# Nanobody mutations against an aldehyde-activating protein

Target, aldehyde-activating protein: MLISGQCLCGAVHYRGETEPQFQVKCYCTDCRKSSAAGHAAMMGFAREAIAVSGEVKEFHSRADSGTEVARAFCPICGSGIYSKNAAMPHLIFLRASTLDNPDLFAPQIVVWAARAPSWDPVAKGIQAFSEGPPRG

Starting nanobody, numbered sequentially along the chain: QVQLVEYGGGSVQAGGYLRLSCVASGSLLSLFEIGWYRQAPGKERELVASIFFPDSTFYADSVKGRFTISRDNAKNTVYLQMNSLKPEDTAVYYCAAVAPRNLTERYWGQGTQVTVSS

Modelled complex:
Amino acid sequence: MLISGQCLCGAVHYRGETEPQFQVKCYCTDCRKSSAAGHAAMMGFAREAIAVSGEVKEFHSRADSGTEVARAFCPICGSGIYSKNAAMPHLIFLRASTLDNPDLFAPQIVVWAARAPSWDPVAKGIQAFSEGPPRG
Amino acid sequence: QVQLVEYGGGSVQAGGYLRLSCVASGSLLSLFEIGWYRQAPGKERELVASIFFPDSTFYADSVKGRFTISRDNAKNTVYLQMNSLKPEDTAVYYCAAVAPRNLTERYWGQGTQVTVSS
């Protein structure tokens, strides 16, 4: 599979010739806010299989688990490009919204489904996990 | 709360083989990722091989062509077949998993020693 994408202004771009390890939609609050949408659409690849060109800026935060998450964006146009999750240090999570061919994204799983806002519902026919069952 | 128990460690001569097993407390099909890490004395843990939902695999360059990860979903068991072992493969091998409940959280087994003598 040939993968390519770029930010809105074109200053950051990536490419690779590989298959994704996984394809996920995440509805957690951090992903909602960092994607400026109801969810983040992410494709996971081996880091060494994806060449990223152009200057990115990374925002670092700590998840509730204590794990570092870095989210890279284009400093010129603000487009989110990828994230890195220290629990899976060999992977890069590309934002599917930046794909040159967006139809290559075929999500297999939804995580944090209980956080889906009413205007961005979880699609039928995809395996979905909430962060957990309701407390108590 | 995923519990993982490793089996099959031991000592072997260079060029030999071992098969490690990891038994999970729940269904493997409910995991986002399960696989093997290793840690040699004085080194950081490194990924060896893993399986991602639904069925993709990853191998570190140092083990490609020599190690094979596989699973038996009926037994909730993941295997690491290690062939053509080298002294550099000596390490504690850990089974590890990520559940889809929280992709930033990794669960670890207790580890099993693999020793390869020259």
């Amino acid at each position: 599979m040939l993968i390519s994408g770029q930010c809105l202004c074109g200053a950051v771009h990536y490419r690779g010739e590989t298959e994704p390890q996984f394809q996920v939609k995440c509805y957690c609050t951090d992903c909602r806010k960092s994607s400026a949408a109801g969810h983040a659409a992410m494709m996971g690849f081996a880091r060494e299989a994806i060449a990223v060109s152009g200057e990115v800026k990374e925002f670092h935060s700590r998840a509730d688990s204590g794990t570092e998450v870095a989210r890279a964006f284009c400093p010129i146009c603000g487009s989110g490009i990828y994230s890195k999750n220290a629990a899976m240090p060999h992977l890069i999570f590309l934002r599917a919204s930046t794909l040159d061919n967006p139809d290559l994204f075929a999500p297999q799983i939804v995580v944090w489904a209980a956080r889906a806002p009413s205007w961005d519902p979880v699609a039928k026919g995809i395996q979905a996990f909430s962060e957990g069952p309701p407390r108590g | 709360q995923v519990q993982l128990v490793e089996y099959g460690g031991g000592s072997v001569q260079a060029g030999g083989y071992l098969r490690l097993s990891c038994v999970a407390s729940g269904s493997l099909l409910s995991l986002f990722e399960i696989g093997w890490y290793r840690q040699a004395p004085g080194k950081e843990r490194e990924l060896v091989a893993s399986i991602f939902f639904p069925d993709s695999t990853f191998y570190a360059d140092s083990v490609k062509g020599r190690f094979t990860i596989s699973r038996d979903n009926a037994k909730n068991t993941v295997y690491l077949q290690m062939n053509s072992l080298k002294p550099e493969d000596t390490a504690v091998y850990y089974c590890a998993a990520v559940a889809p409940r929280n992709l930033t959280e990794r669960y670890w087994g207790q580890g099993t020693q693999v020793t390869v003598s020259s």

All structures and binding changes described here came from computed predictions of each variant's interface, and none was measured.

1. The first candidate combined T104→L and E105→S in the nanobody's CDR3. T104 lay against target A63 and T67 and hydrogen-bonded to S65 and T67, while E105 touched S65. Predicted binding was far worse, so the starting design remained the reference. The variant could not be placed reliably on the target. Losing the threonine hydroxyl may have mattered, but the two mutations were not separated.

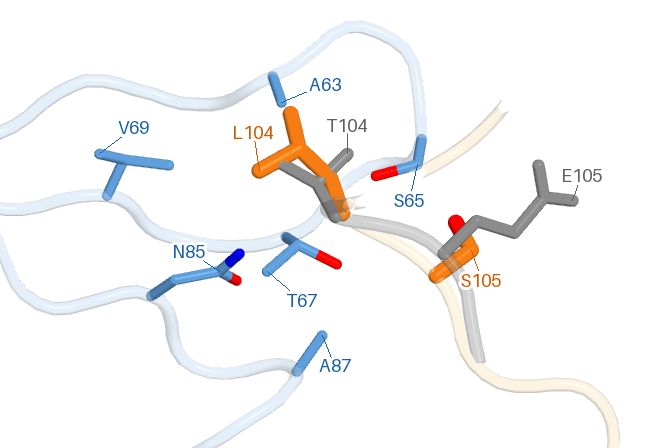
T104→L and E105→S laid onto the earlier pose near target A63, S65 and T67, with old side chains gray, new ones orange and target residues blue. Dashes in these pictures mark polar contacts in a single prediction; the discussion ignores those that don't recur across predictions.

2. R106→I replaced a CDR3 arginine that hydrogen-bonded to the backbone of target A87. The modelled interaction got much weaker, and the mutation was dropped. No dependable pose emerged. Isoleucine's side chain cannot donate a hydrogen bond, which the starting design may have needed here.

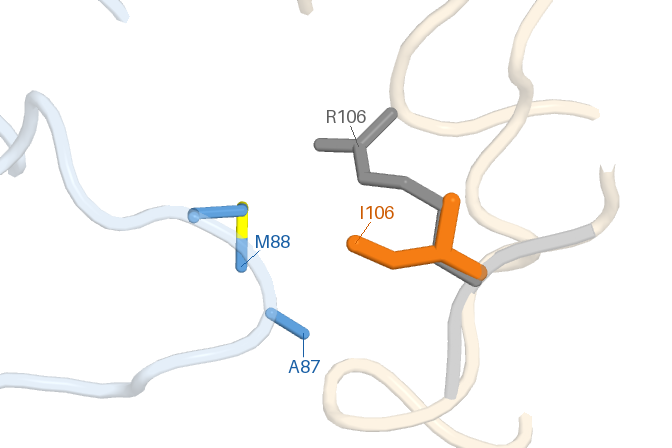
R106→I laid onto the earlier pose, beside target A87 and M88.

3. P54→N changed a CDR2 proline that only grazed target Q108. It was predicted to improve binding greatly, and this candidate became the reference. N54 hydrogen-bonded to target Q108 and the backbone of Q21, while binder F53 traded its contact with target Q127 for one with F22. The amide probably helped by engaging polar groups that the proline ring could not.

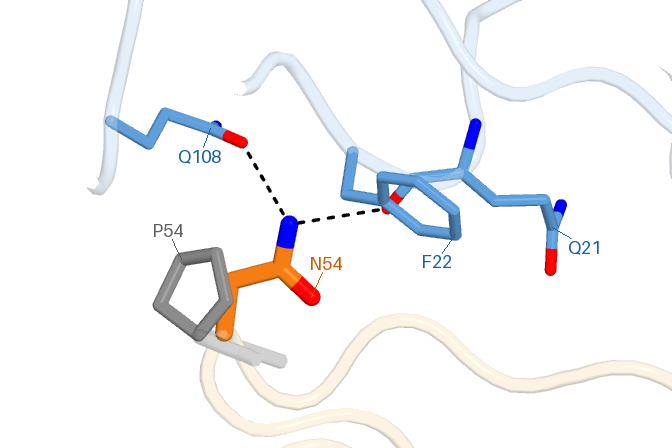
P54→N with target Q21, F22 and Q108.

4. L29→S in CDR1 came with P100→M in CDR3. L29 had no stable contact with the target, and P100 rested on target F129. The candidate was predicted to bind better, and both mutations joined N54 in the reference. M100 reached target I109 as well as F129, S29 brushed F129, and binder F32 and F53 both gained contact with target V24. The longer, flexible methionine plausibly filled out this hydrophobic patch, although neither mutation was tested alone.

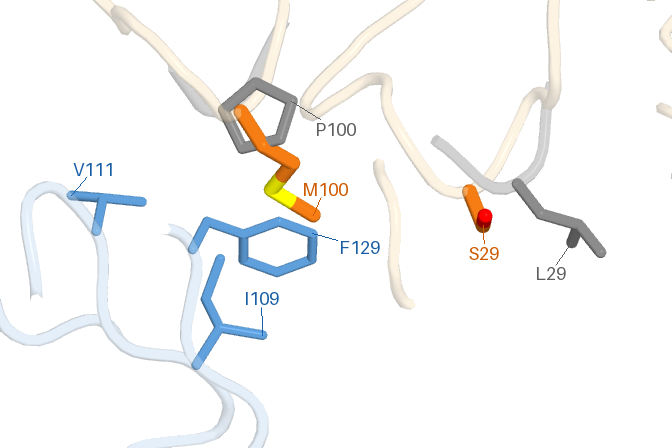
P100→M and L29→S with target I109, V111 and F129.

5. F58→Y in CDR2 was paired with A99→R in CDR3. F58 sat against target A46 and H90, whereas A99 had no consistent partner on the target. Predicted binding hardly moved, and the reference stood. Y58 kept both contacts and added a hydrogen bond to target E48, and binder R101 settled against target E131. R99 found no lasting contact.

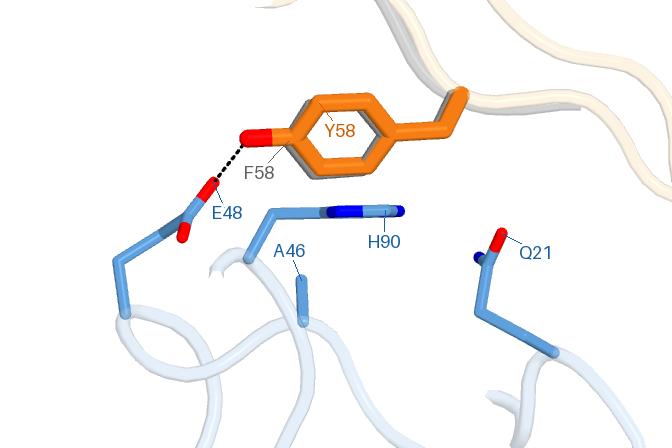
F58→Y, from the candidate also carrying A99→R, with target A46, E48 and H90.

6. F58→Y was then made alone, adding a hydroxyl to the ring that touched target A46 and H90. The modelled interaction was about as strong as the reference's, and F58 stayed. The ring contacts persisted and the bond to target E48 reappeared. That bond may only have repaid the cost of taking both polar groups away from water.

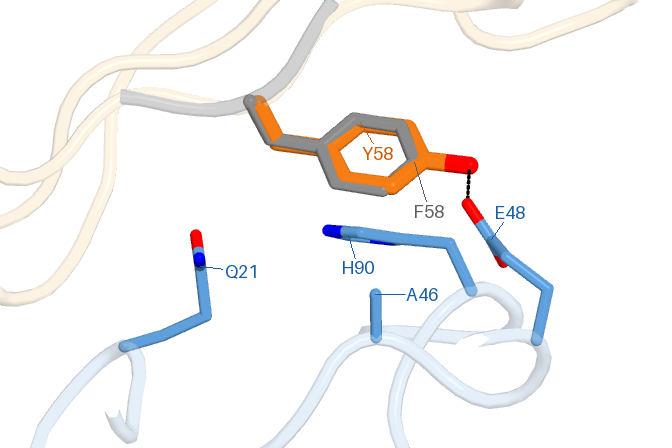
F58→Y with target Q21, A46, E48 and H90.

7. R101→S shortened a CDR3 residue that skimmed target W112, S130 and E131. The candidate was predicted to bind about as well as the reference and was not adopted. S101 still lightly touched W112 and E131, and the arginine's length and charge seemed to contribute little.

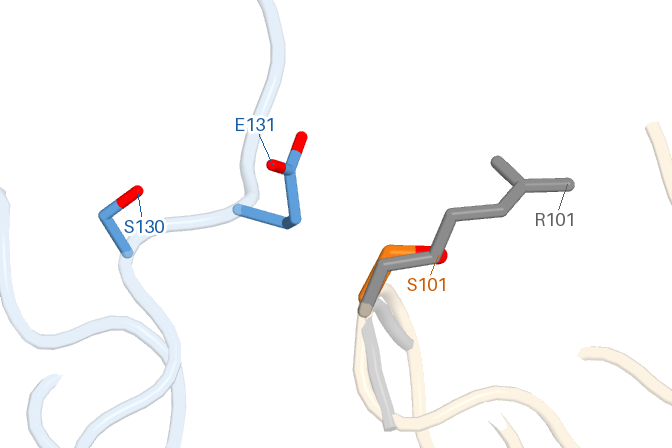
R101→S with target S130 and E131.

8. E105→R reversed the charge of a CDR3 residue lying against target S65. Predicted binding was essentially unchanged, and E105 was retained. Arginine made the same contact, suggesting that the sign of the charge mattered little beside this neutral serine.

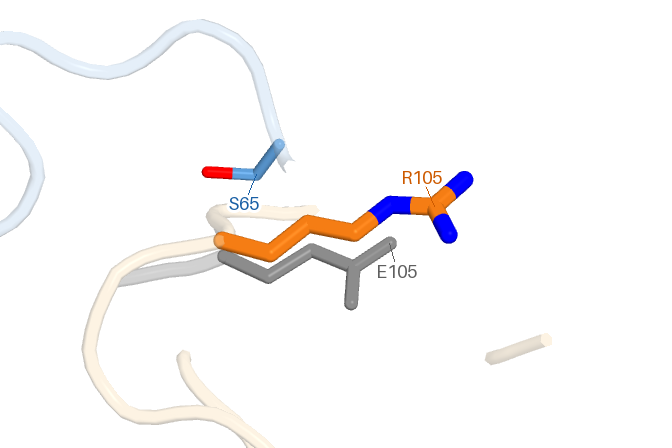
E105→R with target S65.

9. F58→Y and E105→R were combined, altering the ring on target A46 and H90 and the side chain on target S65. The modelled interaction stayed level with the reference, which was kept. Those contacts survived, and Y58 again bonded to target E48. The two individually neutral mutations showed no sign of cooperating.

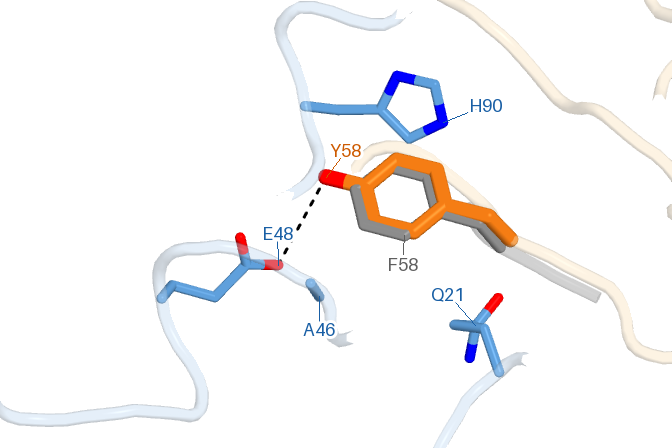
F58→Y, from the candidate also carrying E105→R, with target A46, E48 and H90.

10. S56→Y replaced a CDR2 serine that touched target Q21 and hydrogen-bonded to its backbone. The mutation was predicted to impair binding severely and was discarded. Y56 still touched Q21 but lost the bond, and binder F32 lost contact with target V24. Tyrosine probably held its hydroxyl too far out to stand in for serine, and its bulk may have shifted the nanobody.

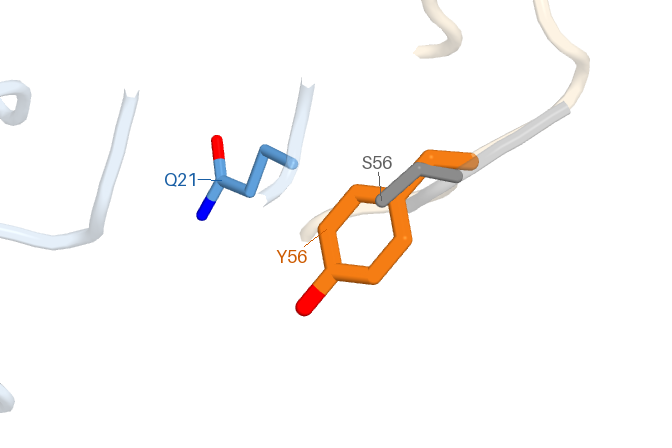
S56→Y with target Q21.

11. F58→Y was joined by R106→I. In the reference, F58 contacted target A46 and H90, and R106 bonded to the backbone of target A87. Predicted binding was about the same, and neither mutation was carried forward. I106 leaned on A87 without the hydrogen bond, and Y58 bonded to target E48. Binder E33 also gained a bond to target H90, and binder Y37 met target P89. R106→I had been very costly in candidate 2, so the mutations adopted since then, or Y58, may have made the arginine dispensable.

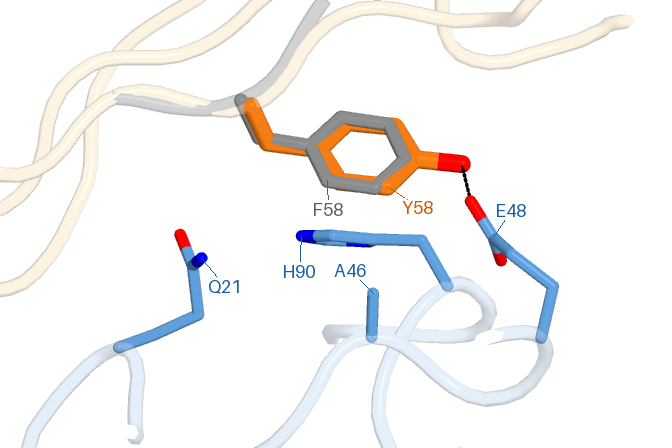
F58→Y, from the candidate also carrying R106→I, with target A46, E48 and H90.

12. L103→K changed a CDR3 leucine whose side chain met target V111 and whose backbone hydrogen-bonded to target N85. This candidate was predicted to bind worse than the reference and was set aside. K103 preserved the backbone bond but lost V111, probably because a charged side chain suited that nonpolar surface poorly.

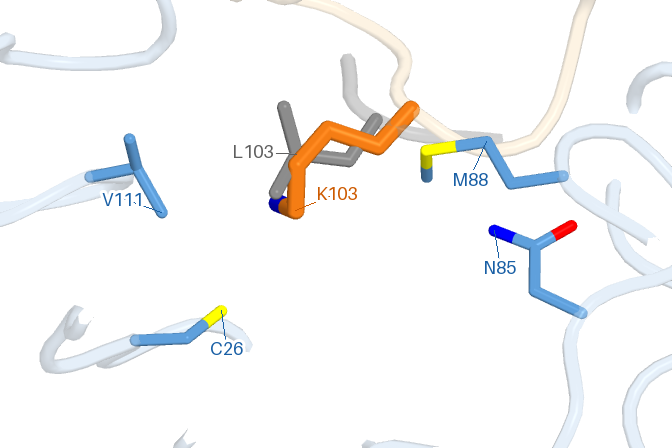
L103→K with target N85, M88 and V111.

13. L103→N put a small amide in place of the same leucine, next to target V111 and N85. The modelled interaction got weaker, leaving the reference as it was. N103 held the N85 bond and touched target M88 instead of V111. Binder E33 and R101 gained bonds to target H90 and E131, respectively, but these apparently did not make up for the leucine's hydrophobic fit.

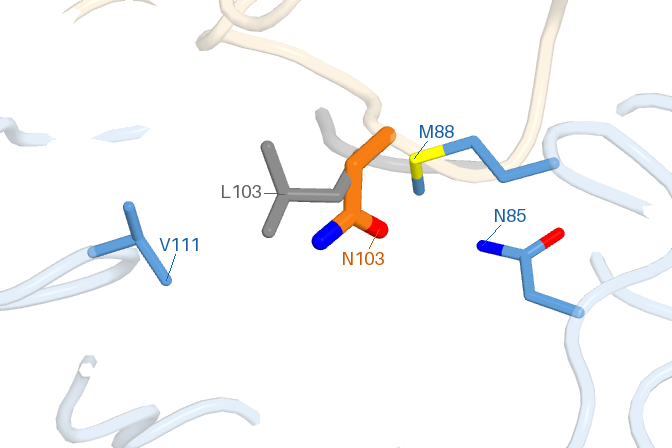
L103→N with target N85, M88 and V111.

14. F32→W enlarged a CDR1 ring nestled among target F22, V24, M88 and I109. It was predicted to impair binding, and the reference kept F32. W32 retained those partners and reached target V111, and binder E33 bonded to target H90, but binder F53 lost target V24. The larger ring may have crowded a patch that the phenylalanines had shared well.

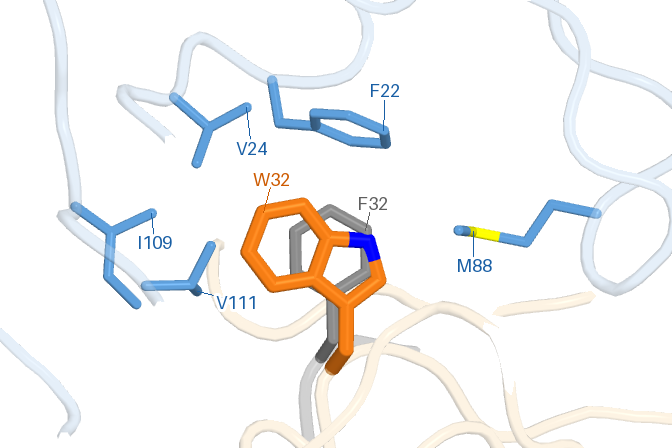
F32→W with target F22, V24, M88, I109 and V111.

15. F52→L exchanged a CDR2 ring lying on target Q21, F22 and L91 for a branched aliphatic side chain. Predicted binding fell far below the reference's, and the mutation was rejected. L52 no longer reached L91. Binder F53 lost target V24, binder S56 its bond to target Q21, and binder F58 its contact with target A46, although new contacts formed elsewhere with target A86, H90 and E131. The ring therefore seemed to support the placement of much of CDR2.

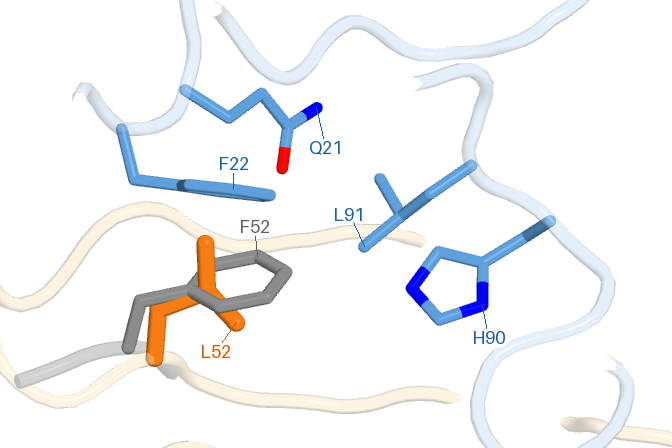
F52→L with target Q21, F22, H90 and L91.

16. L103→H introduced an imidazole where leucine touched target V111 and bonded through its backbone to target N85. The candidate was predicted to bind worse, so the reference held. The backbone bond remained and binder N54 gained packing against target Q108, but V111 was lost. That loss, shared by all three polar replacements, was the likely cause.

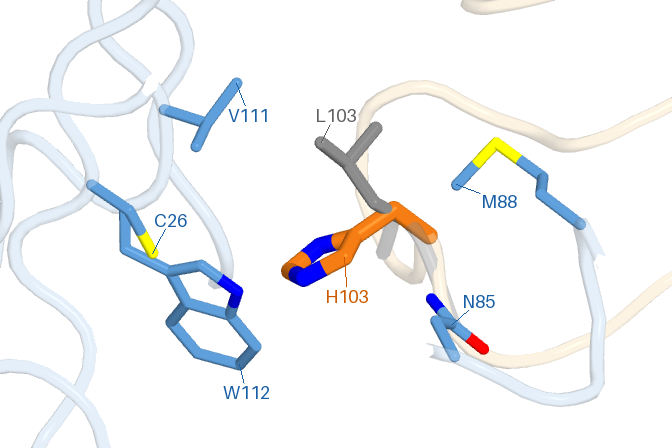
L103→H with target N85, M88, V111 and W112.

The best design overall was candidate 4, which carried L29→S, P54→N and P100→M and was predicted to bind far better than the starting nanobody.

Final sequence: QVQLVEYGGGSVQAGGYLRLSCVASGSLSSLFEIGWYRQAPGKERELVASIFFNDSTFYADSVKGRFTISRDNAKNTVYLQMNSLKPEDTAVYYCAAVAMRNLTERYWGQGTQVTVSS

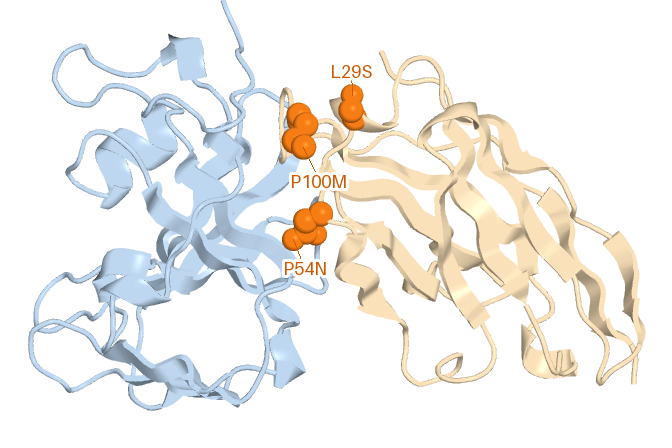
The final complex, with the target pale blue, the nanobody pale orange and the side chains from L29→S, P54→N and P100→M as orange spheres.

The predictions favored a binder that covered target F22, V24, M88, L91, I109, V111 and F129 with well-fitted hydrophobic side chains: phenylalanine at 32, 52 and 53, leucine at 103, and methionine at 100, whose gain came together with S29. They also favored compact polar residues at binder 54 and 56, both bonding to the backbone of target Q21. Binder T104 held the target loop at S65 and T67, though its role was never isolated, and R106 mattered at least in the starting design.

The predictions disfavored a larger ring at binder 32, leucine at 52, a bulky aromatic at 56 and polar side chains at 103. Tyrosine at 58, serine at 101 and arginine at 105 were tolerated without improving predicted binding.